Scientist: A phenylalanine sits amid the binding site on our target, pyridoxamine 5-phosphate oxidase from Actinomycetes, on a strand that pairs with a 73-residue minibinder.

The target is MQKENVRKLREVLQTLDTVMLTTVDDKYHLVSRPMAVRLADFDGVVRLFAPTDARCVAHIAARAWVNVAYTSPAVSVSLAGLATLVTDHQRVARYWHDGFKPWSAGPTAATLIEISVFEGRSWTVSEPAQQVARRAG

The starting binder is LIERLKKLIATIERAYDELKAEIVDNGVLVDVPPNELGVKFDLEAVKTLHGLAQAYVKTQKELDEAEAEAARQ

Backbone model:
Amino acid sequence: MQKENVRKLREVLQTLDTVMLTTVDDKYHLVSRPMAVRLADFDGVVRLFAPTDARCVAHIAARAWVNVAYTSPAVSVSLAGLATLVTDHQRVARYWHDGFKPWSAGPTAATLIEISVFEGRSWTVSEPAQQVARRAG
Amino acid sequence: LIERLKKLIATIERAYDELKAEIVDNGVLVDVPPNELGVKFDLEAVKTLHGLAQAYVKTQKELDEAEAEAARQ
Repeated sequence: MQKENVRKLREVLQTLDTVMLTTVDDKYHLVSRPMAVRLADFDGVVRLFAPTDARCVAHIAARAWVNVAYTSPAVSVSLAGLATLVTDHQRVARYWHDGFKPWSAGPTAATLIEISVFEGRSWTVSEPAQQVARRAG
Repeated sequence: LIERLKKLIATIERAYDELKAEIVDNGVLVDVPPNELGVKFDLEAVKTLHGLAQAYVKTQKELDEAEAEAARQ
């Protein structure tokens, strides 16, 4: 079942509150920084906020390929995707919440980064591998 | 103009939402070692979704400019 496949990924993502966003800079270097996230309602798109003048916003404007990564003793995550910059006040306000304040002065000074995910991976220590493989069928 | 842009934005949003749902529904488990989970989505469909997102941003910018001009009248 296709919806069951995404459900497992969604369950992992909903526990994350800070991730590392990797972008491609103007010298084609992969560079990363921490980003606040809220992924409780993962729908194929990861939504992040950055100050409009942040370097990562400039990187994405030039090159849309990004990675979102997270690691802890219990779980690690890698999401590959294509990022779109959104500055439209209505769409920014739609997804804004106070948890993003440490990363931006507020929704009027922020750019929404919408990442359309094309591959999600997770690794967990506590999950029995044989049981996961049998349910994926 | 303003009304045409609003209708175009609504059309783009509808197409975006429908494609996003289709991409998620068609996610495929990747054959991976124990203790891993991998889900792939159709990359060409994701590129199209990204293109719709870019079209939305462009059209919304045009609408914002048109509304600002009308407000100065």

Colleague: That is target Phe118. Binder strand 1 runs along the following residues, helix 1 lies by target Val6 and Asp43, and helix 2 stretches toward target Asp88. All structures and binding outcomes here are computed, with no affinity measurements behind them.

Scientist: Each round changes the template, our best binder so far. First is Leu37Asp+Val39Ser in strand 1, where both original residues touch target Leu9, and the leucine also touches Lys8.

Colleague: It is predicted to bind far worse, and no reliable complex emerges. Polar side chains probably cover the target's hydrophobic Leu9 poorly.

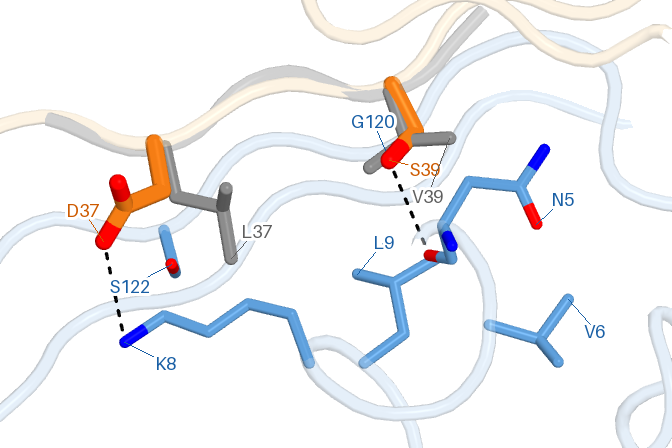
Leu37Asp+Val39Ser near target Lys8 and Leu9, with old side chains gray, new ones orange and target residues blue. In every panel, a dashed line is a polar contact in that particular model; the description keeps to bonds found in a majority of the models.

Scientist: What about Glu36Ala+Val46Leu? The strand's glutamate contacts target Arg121 and Trp123, while the valine in helix 2 rests against target Ser116, Val117 and Phe118.

Colleague: A large predicted loss, with no dependable binding mode. Alanine cannot keep the salt bridge to the arginine, and leucine may crowd the target strand; either could be responsible.

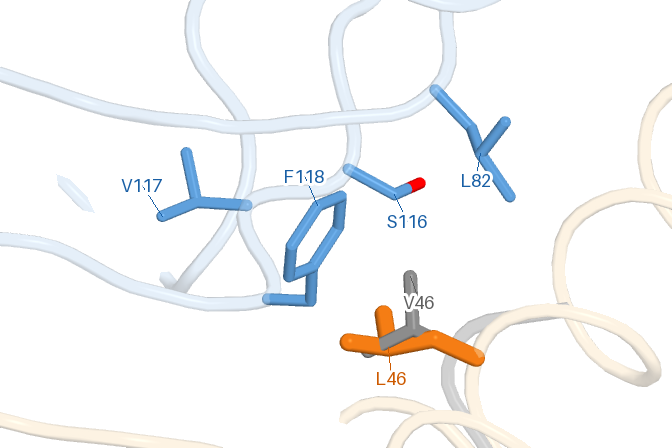
Val46Leu beside target Ser116, Val117 and Phe118.

Scientist: Lys20Pro+Val39Ala replaces a helix 1 lysine, salt-bridged to target Asp43, and the valine against target Leu9.

Colleague: Predicted affinity is much lower, and the binder's placement is uncertain. Proline may disrupt the helix, while alanine offers less hydrophobic surface.

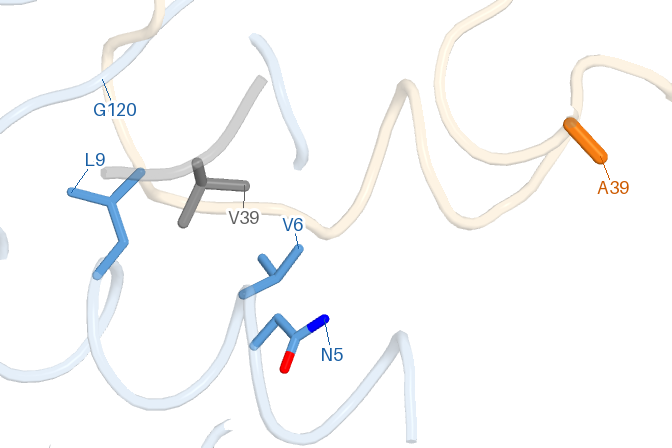
Val39Ala, overlaid on the template's pose, near target Val6 and Leu9.

Scientist: And Asn26Leu? This helix 1 asparagine only grazes target Gln2.

Colleague: It is predicted to be deleterious, so the starting design remains the template. Leucine finds no consistent partner, and the contacts don't explain the loss.

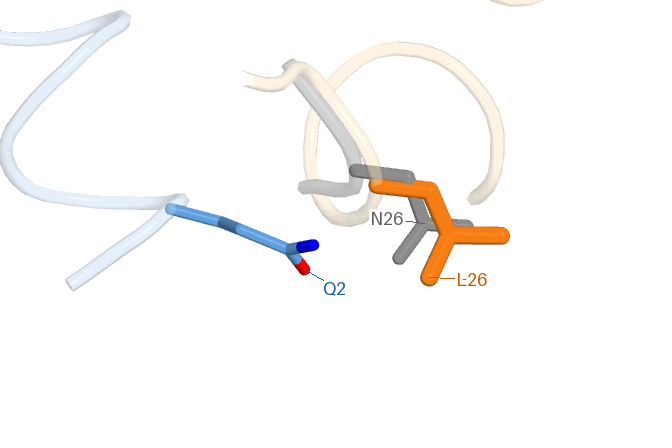
Asn26Leu near target Gln2.

Scientist: Next is Ala53Leu, in helix 2, where alanine touches target Thr84.

Colleague: It is predicted to bind better and becomes the template. Leucine keeps that contact and reaches target Val86, Arg91 and Glu114, apparently filling spare room. Binder Tyr56 also gains a hydrogen bond to target Asp88, and binder Leu43 meets target Trp65.

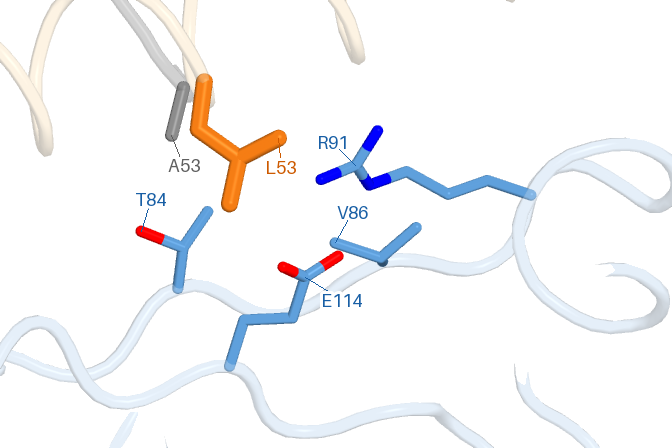
Ala53Leu among target Thr84, Val86, Arg91 and Glu114.

Scientist: How does Asn26Leu fare on this template, where the asparagine has no lasting target contact?

Colleague: It is predicted to be neutral and isn't kept. Leucine just brushes target Gln2, probably burying too little surface to help.

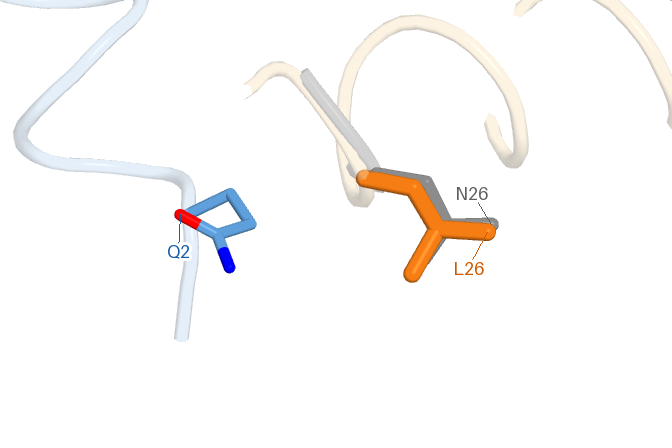
Asn26Leu with target Gln2.

Scientist: His50Gln+Leu53Val alters that new helix 2 leucine and a histidine that touches target Leu82 and hydrogen-bonds to Thr84.

Colleague: This is expected to be a much weaker binder. Glutamine bonds to the backbone of target Ala83 instead, and valine reaches only target Thr84. Helix 2 seems to lose packing at both positions, though their effects can't be separated.

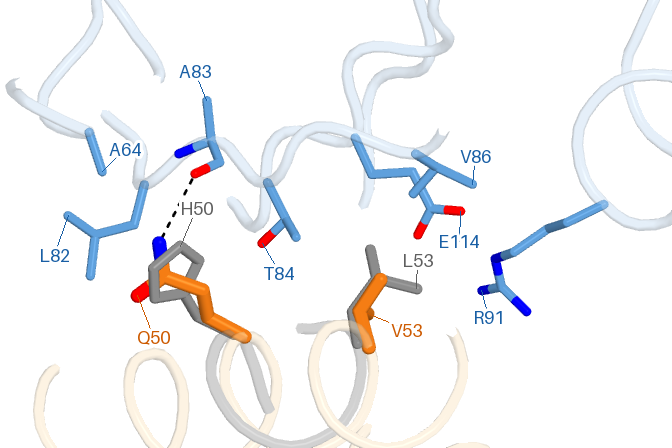
His50Gln+Leu53Val near target Leu82, Ala83, Thr84 and Val86.

Scientist: Consider Tyr16Leu+Phe41Val. The helix 1 tyrosine skims target residues including Val45 and Arg47; the strand's phenylalanine nestles against target Val6, Val117 and Phe118.

Colleague: The predicted loss is large, leaving no convincing docked structure. Valine is probably too short for that hydrophobic cluster, although losing the tyrosine may contribute.

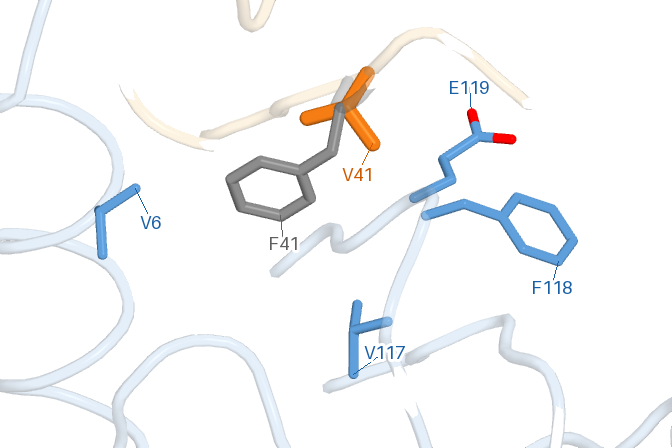
Phe41Val beside target Val6, Val117 and Phe118.

Scientist: What of Val32Glu+Leu53Ser? The loop valine scarcely meets target Arg121, while the leucine covers the patch around target Val86.

Colleague: It is predicted to bind worse. Glutamate has no stable contact, and serine keeps only target Thr84. Like alanine and valine, serine may lack the reach needed at binder position 53, but it isn't tested alone.

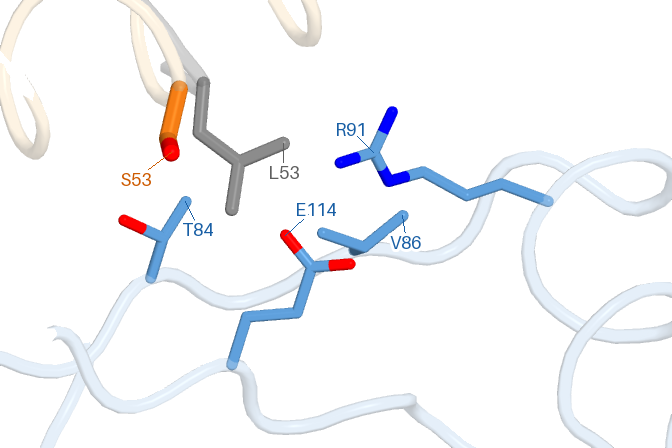
Leu53Ser among target Thr84, Val86, Arg91 and Glu114.

Scientist: Phe41Leu+Leu49Ile changes the phenylalanine in the hydrophobic cluster and a helix 2 leucine lightly touching target Ser116.

Colleague: Predicted affinity is far lower. Binder Leu41 retains packing and backbone bonding with target Phe118 but loses target Val6 and Val117. The isoleucine's contact stays marginal, so the missing ring is the likelier cause.

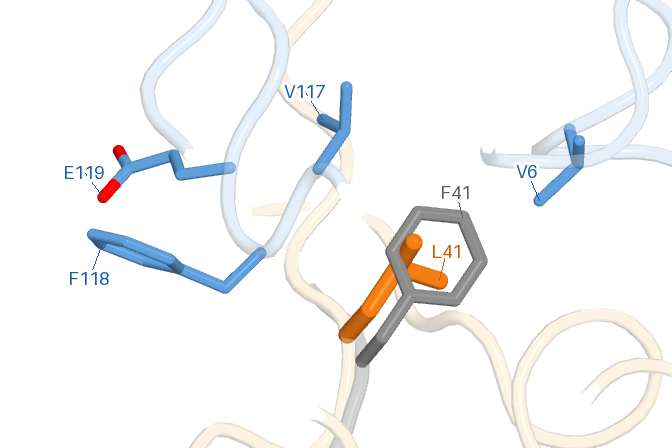
Phe41Leu near target Val6, Val117 and Phe118.

Scientist: And Asp25His+Val46Trp? The helix 1 aspartate touches target Lys3, and the valine sits against target Ser116 through Phe118.

Colleague: The pair is predicted to be strongly deleterious, with no trustworthy placement. Both larger replacements for binder Val46 accompany losses, suggesting limited room, though each comes with another change.

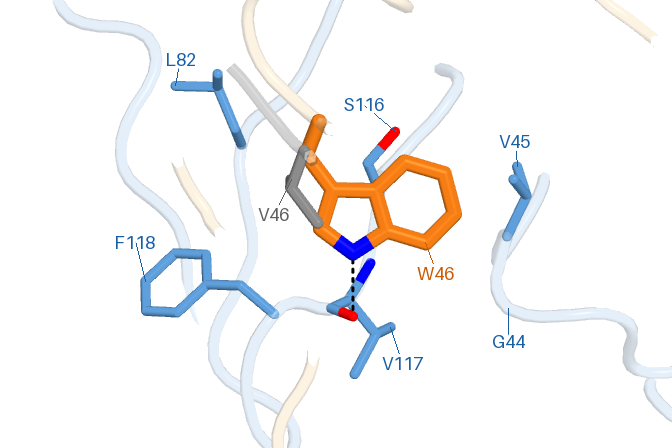
Val46Trp beside target Ser116, Val117 and Phe118.

Scientist: Then comes Val39Glu+Lys40Met, at strand positions touching target Leu9 and Glu119, respectively.

Colleague: It is predicted to bind much worse, and the complex is unresolved. Glutamate may put charge against a hydrophobic surface, while methionine removes a positive charge beside the target's glutamate.

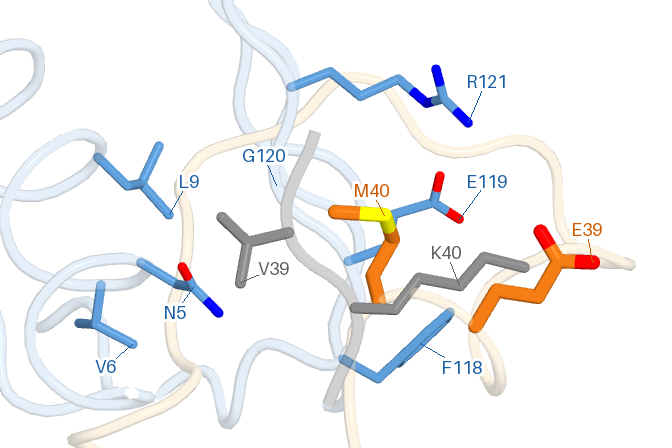
Val39Glu+Lys40Met, overlaid on the template's pose, near target Leu9 and Glu119.

Scientist: What happens with Glu36Met+Lys47Arg? The glutamate bonds to target Arg121 and Trp123; the helix 2 lysine lies across target Trp65 and Leu82.

Colleague: A predicted loss. Methionine still touches the target's Trp123 but loses the salt bridge and hydrogen bond, and arginine keeps only target Trp65. Either the missing polar bonds or the reduced packing could explain it.

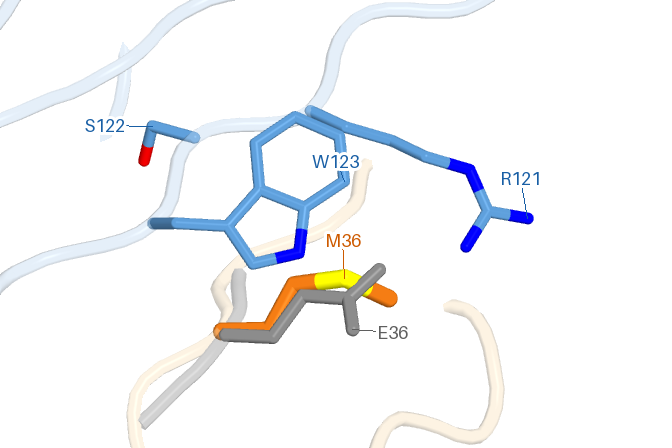
Glu36Met beside target Arg121 and Trp123.

Scientist: How about Phe41Arg alone, replacing the ring against target Val6, Val117 and Phe118?

Colleague: It is expected to be a far weaker binder, without a credible bound arrangement. This isolates the position's importance, and suggests that a charged group suits the cluster poorly.

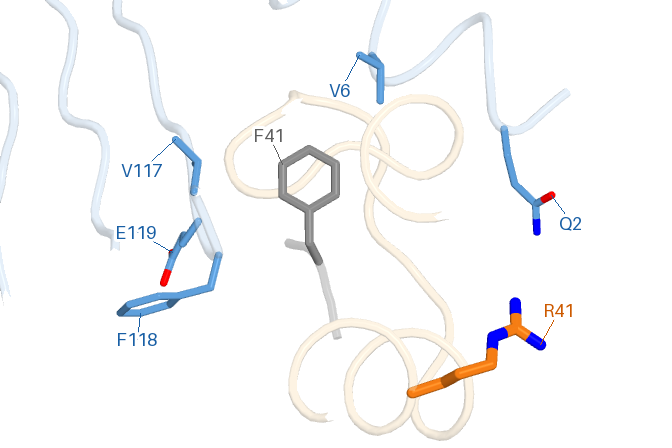
Phe41Arg, overlaid on the template's pose, near target Val6, Val117 and Phe118.

Scientist: Leu37Ile+Gln60Lys changes the strand leucine against target Lys8 and Leu9, and a helix 2 glutamine against target Asp88.

Colleague: Predicted affinity is higher, and both changes enter the template. Isoleucine keeps target Lys8 and the backbone bond to Ser122, though not Leu9, while lysine touches target Asp88. Isoleucine's preference for strands or lysine's complementary charge might help; the contacts don't settle it.

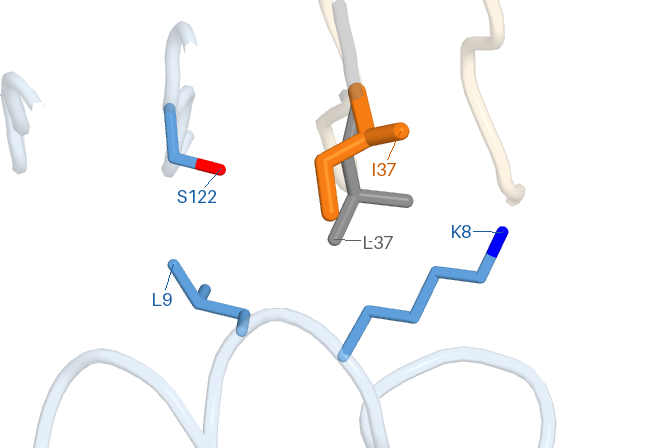
Leu37Ile near target Lys8, Leu9 and Ser122.

Scientist: And Gly27Ala+Gly38Leu? The loop glycine's backbone bonds to target Asn5; the strand glycine hardly reaches target Gly120 and Arg121.

Colleague: The pair is predicted to be beneficial and is carried forward. Alanine preserves the bond, and leucine lies against target Glu119 and Arg121, although binder Lys40 loses its contact with that glutamate. The added cross-strand packing plausibly helps, but neither change is isolated.

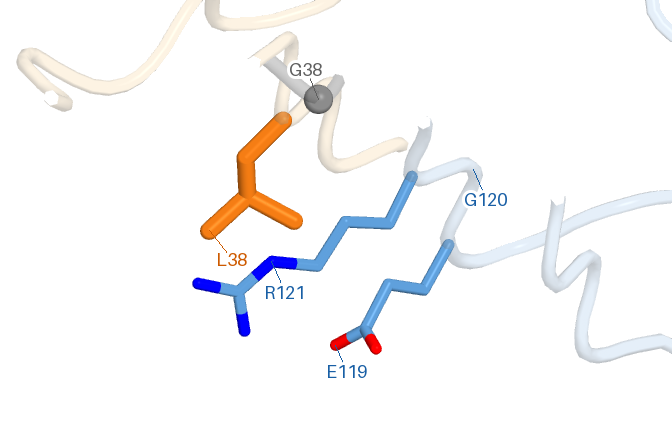
Gly38Leu beside target Glu119, Gly120 and Arg121.

Scientist: Take Asn35His+Phe41Arg. The loop asparagine pairs with the backbone of target Thr124, and the phenylalanine's cluster now includes target Phe42.

Colleague: A large predicted loss. Both positions keep their backbone bonds, but arginine retains only target Phe118 from the cluster and approaches target Arg10. Lost packing and charge repulsion are likely reasons, consistent with Phe41Arg alone.

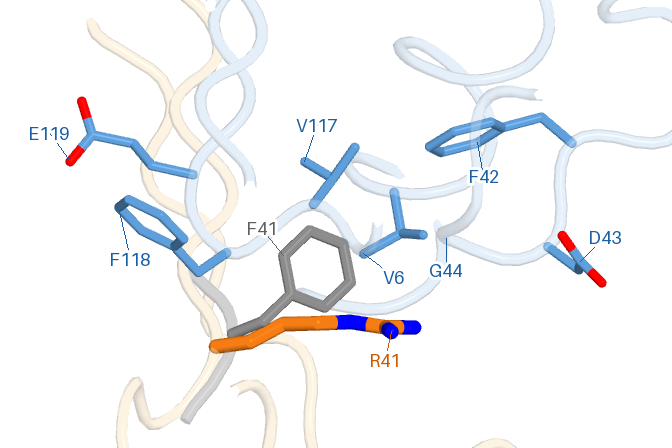
Phe41Arg among target Val6, Phe42, Val117 and Phe118.

Scientist: What about Leu29Trp, where the loop leucine rests on target Asn5?

Colleague: It is predicted to bind worse. Tryptophan keeps that contact and adds target Lys8, but binder Phe41 loses target Phe42. The bulky ring may shift the binder's seating.

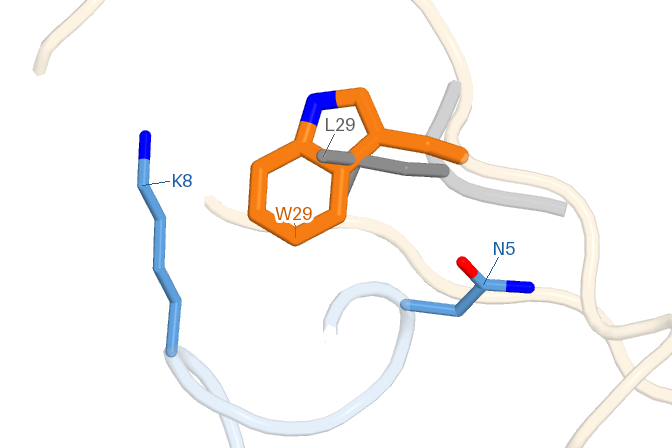
Leu29Trp near target Asn5 and Lys8.

Scientist: Which design comes out best overall?

Colleague: The one carrying Gly27Ala+Leu37Ile+Gly38Leu+Ala53Leu+Gln60Lys, which is predicted to bind far better than the start, with a confidently modelled interface.

Its sequence is LIERLKKLIATIERAYDELKAEIVDNAVLVDVPPNEILVKFDLEAVKTLHGLLQAYVKTKKELDEAEAEAARQ

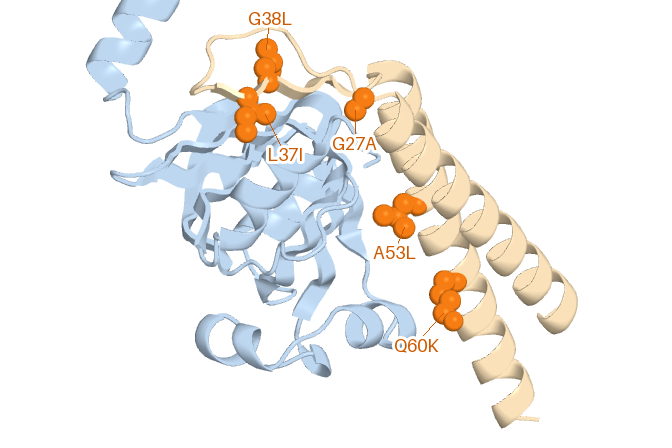
The final complex, with the target pale blue, the binder pale orange and side chains differing from the start as orange spheres.

Scientist: So what does this target want from a binder?

Colleague: The predictions favor backbone pairing along target Phe118 to Thr124, anchored by binder Phe41 in the hydrophobic cluster. On that binder strand, they favor hydrophobic side chains at 37 and 39 facing target Leu9, and glutamate at 36 and leucine at 38 beside target Arg121. On helix 2, they favor a compact valine at 46, a hydrogen-bonding histidine at 50, a leucine at 53 long enough to reach target Val86, and perhaps lysine at 60 near target Asp88.

Of these, only positions 41 and 53 are supported by single changes. The predictions argue against shrinking or charging binder position 41 and against tryptophan at 29, and, more tentatively, against polar residues at 37 and 39, extra bulk at 46 and proline in helix 1.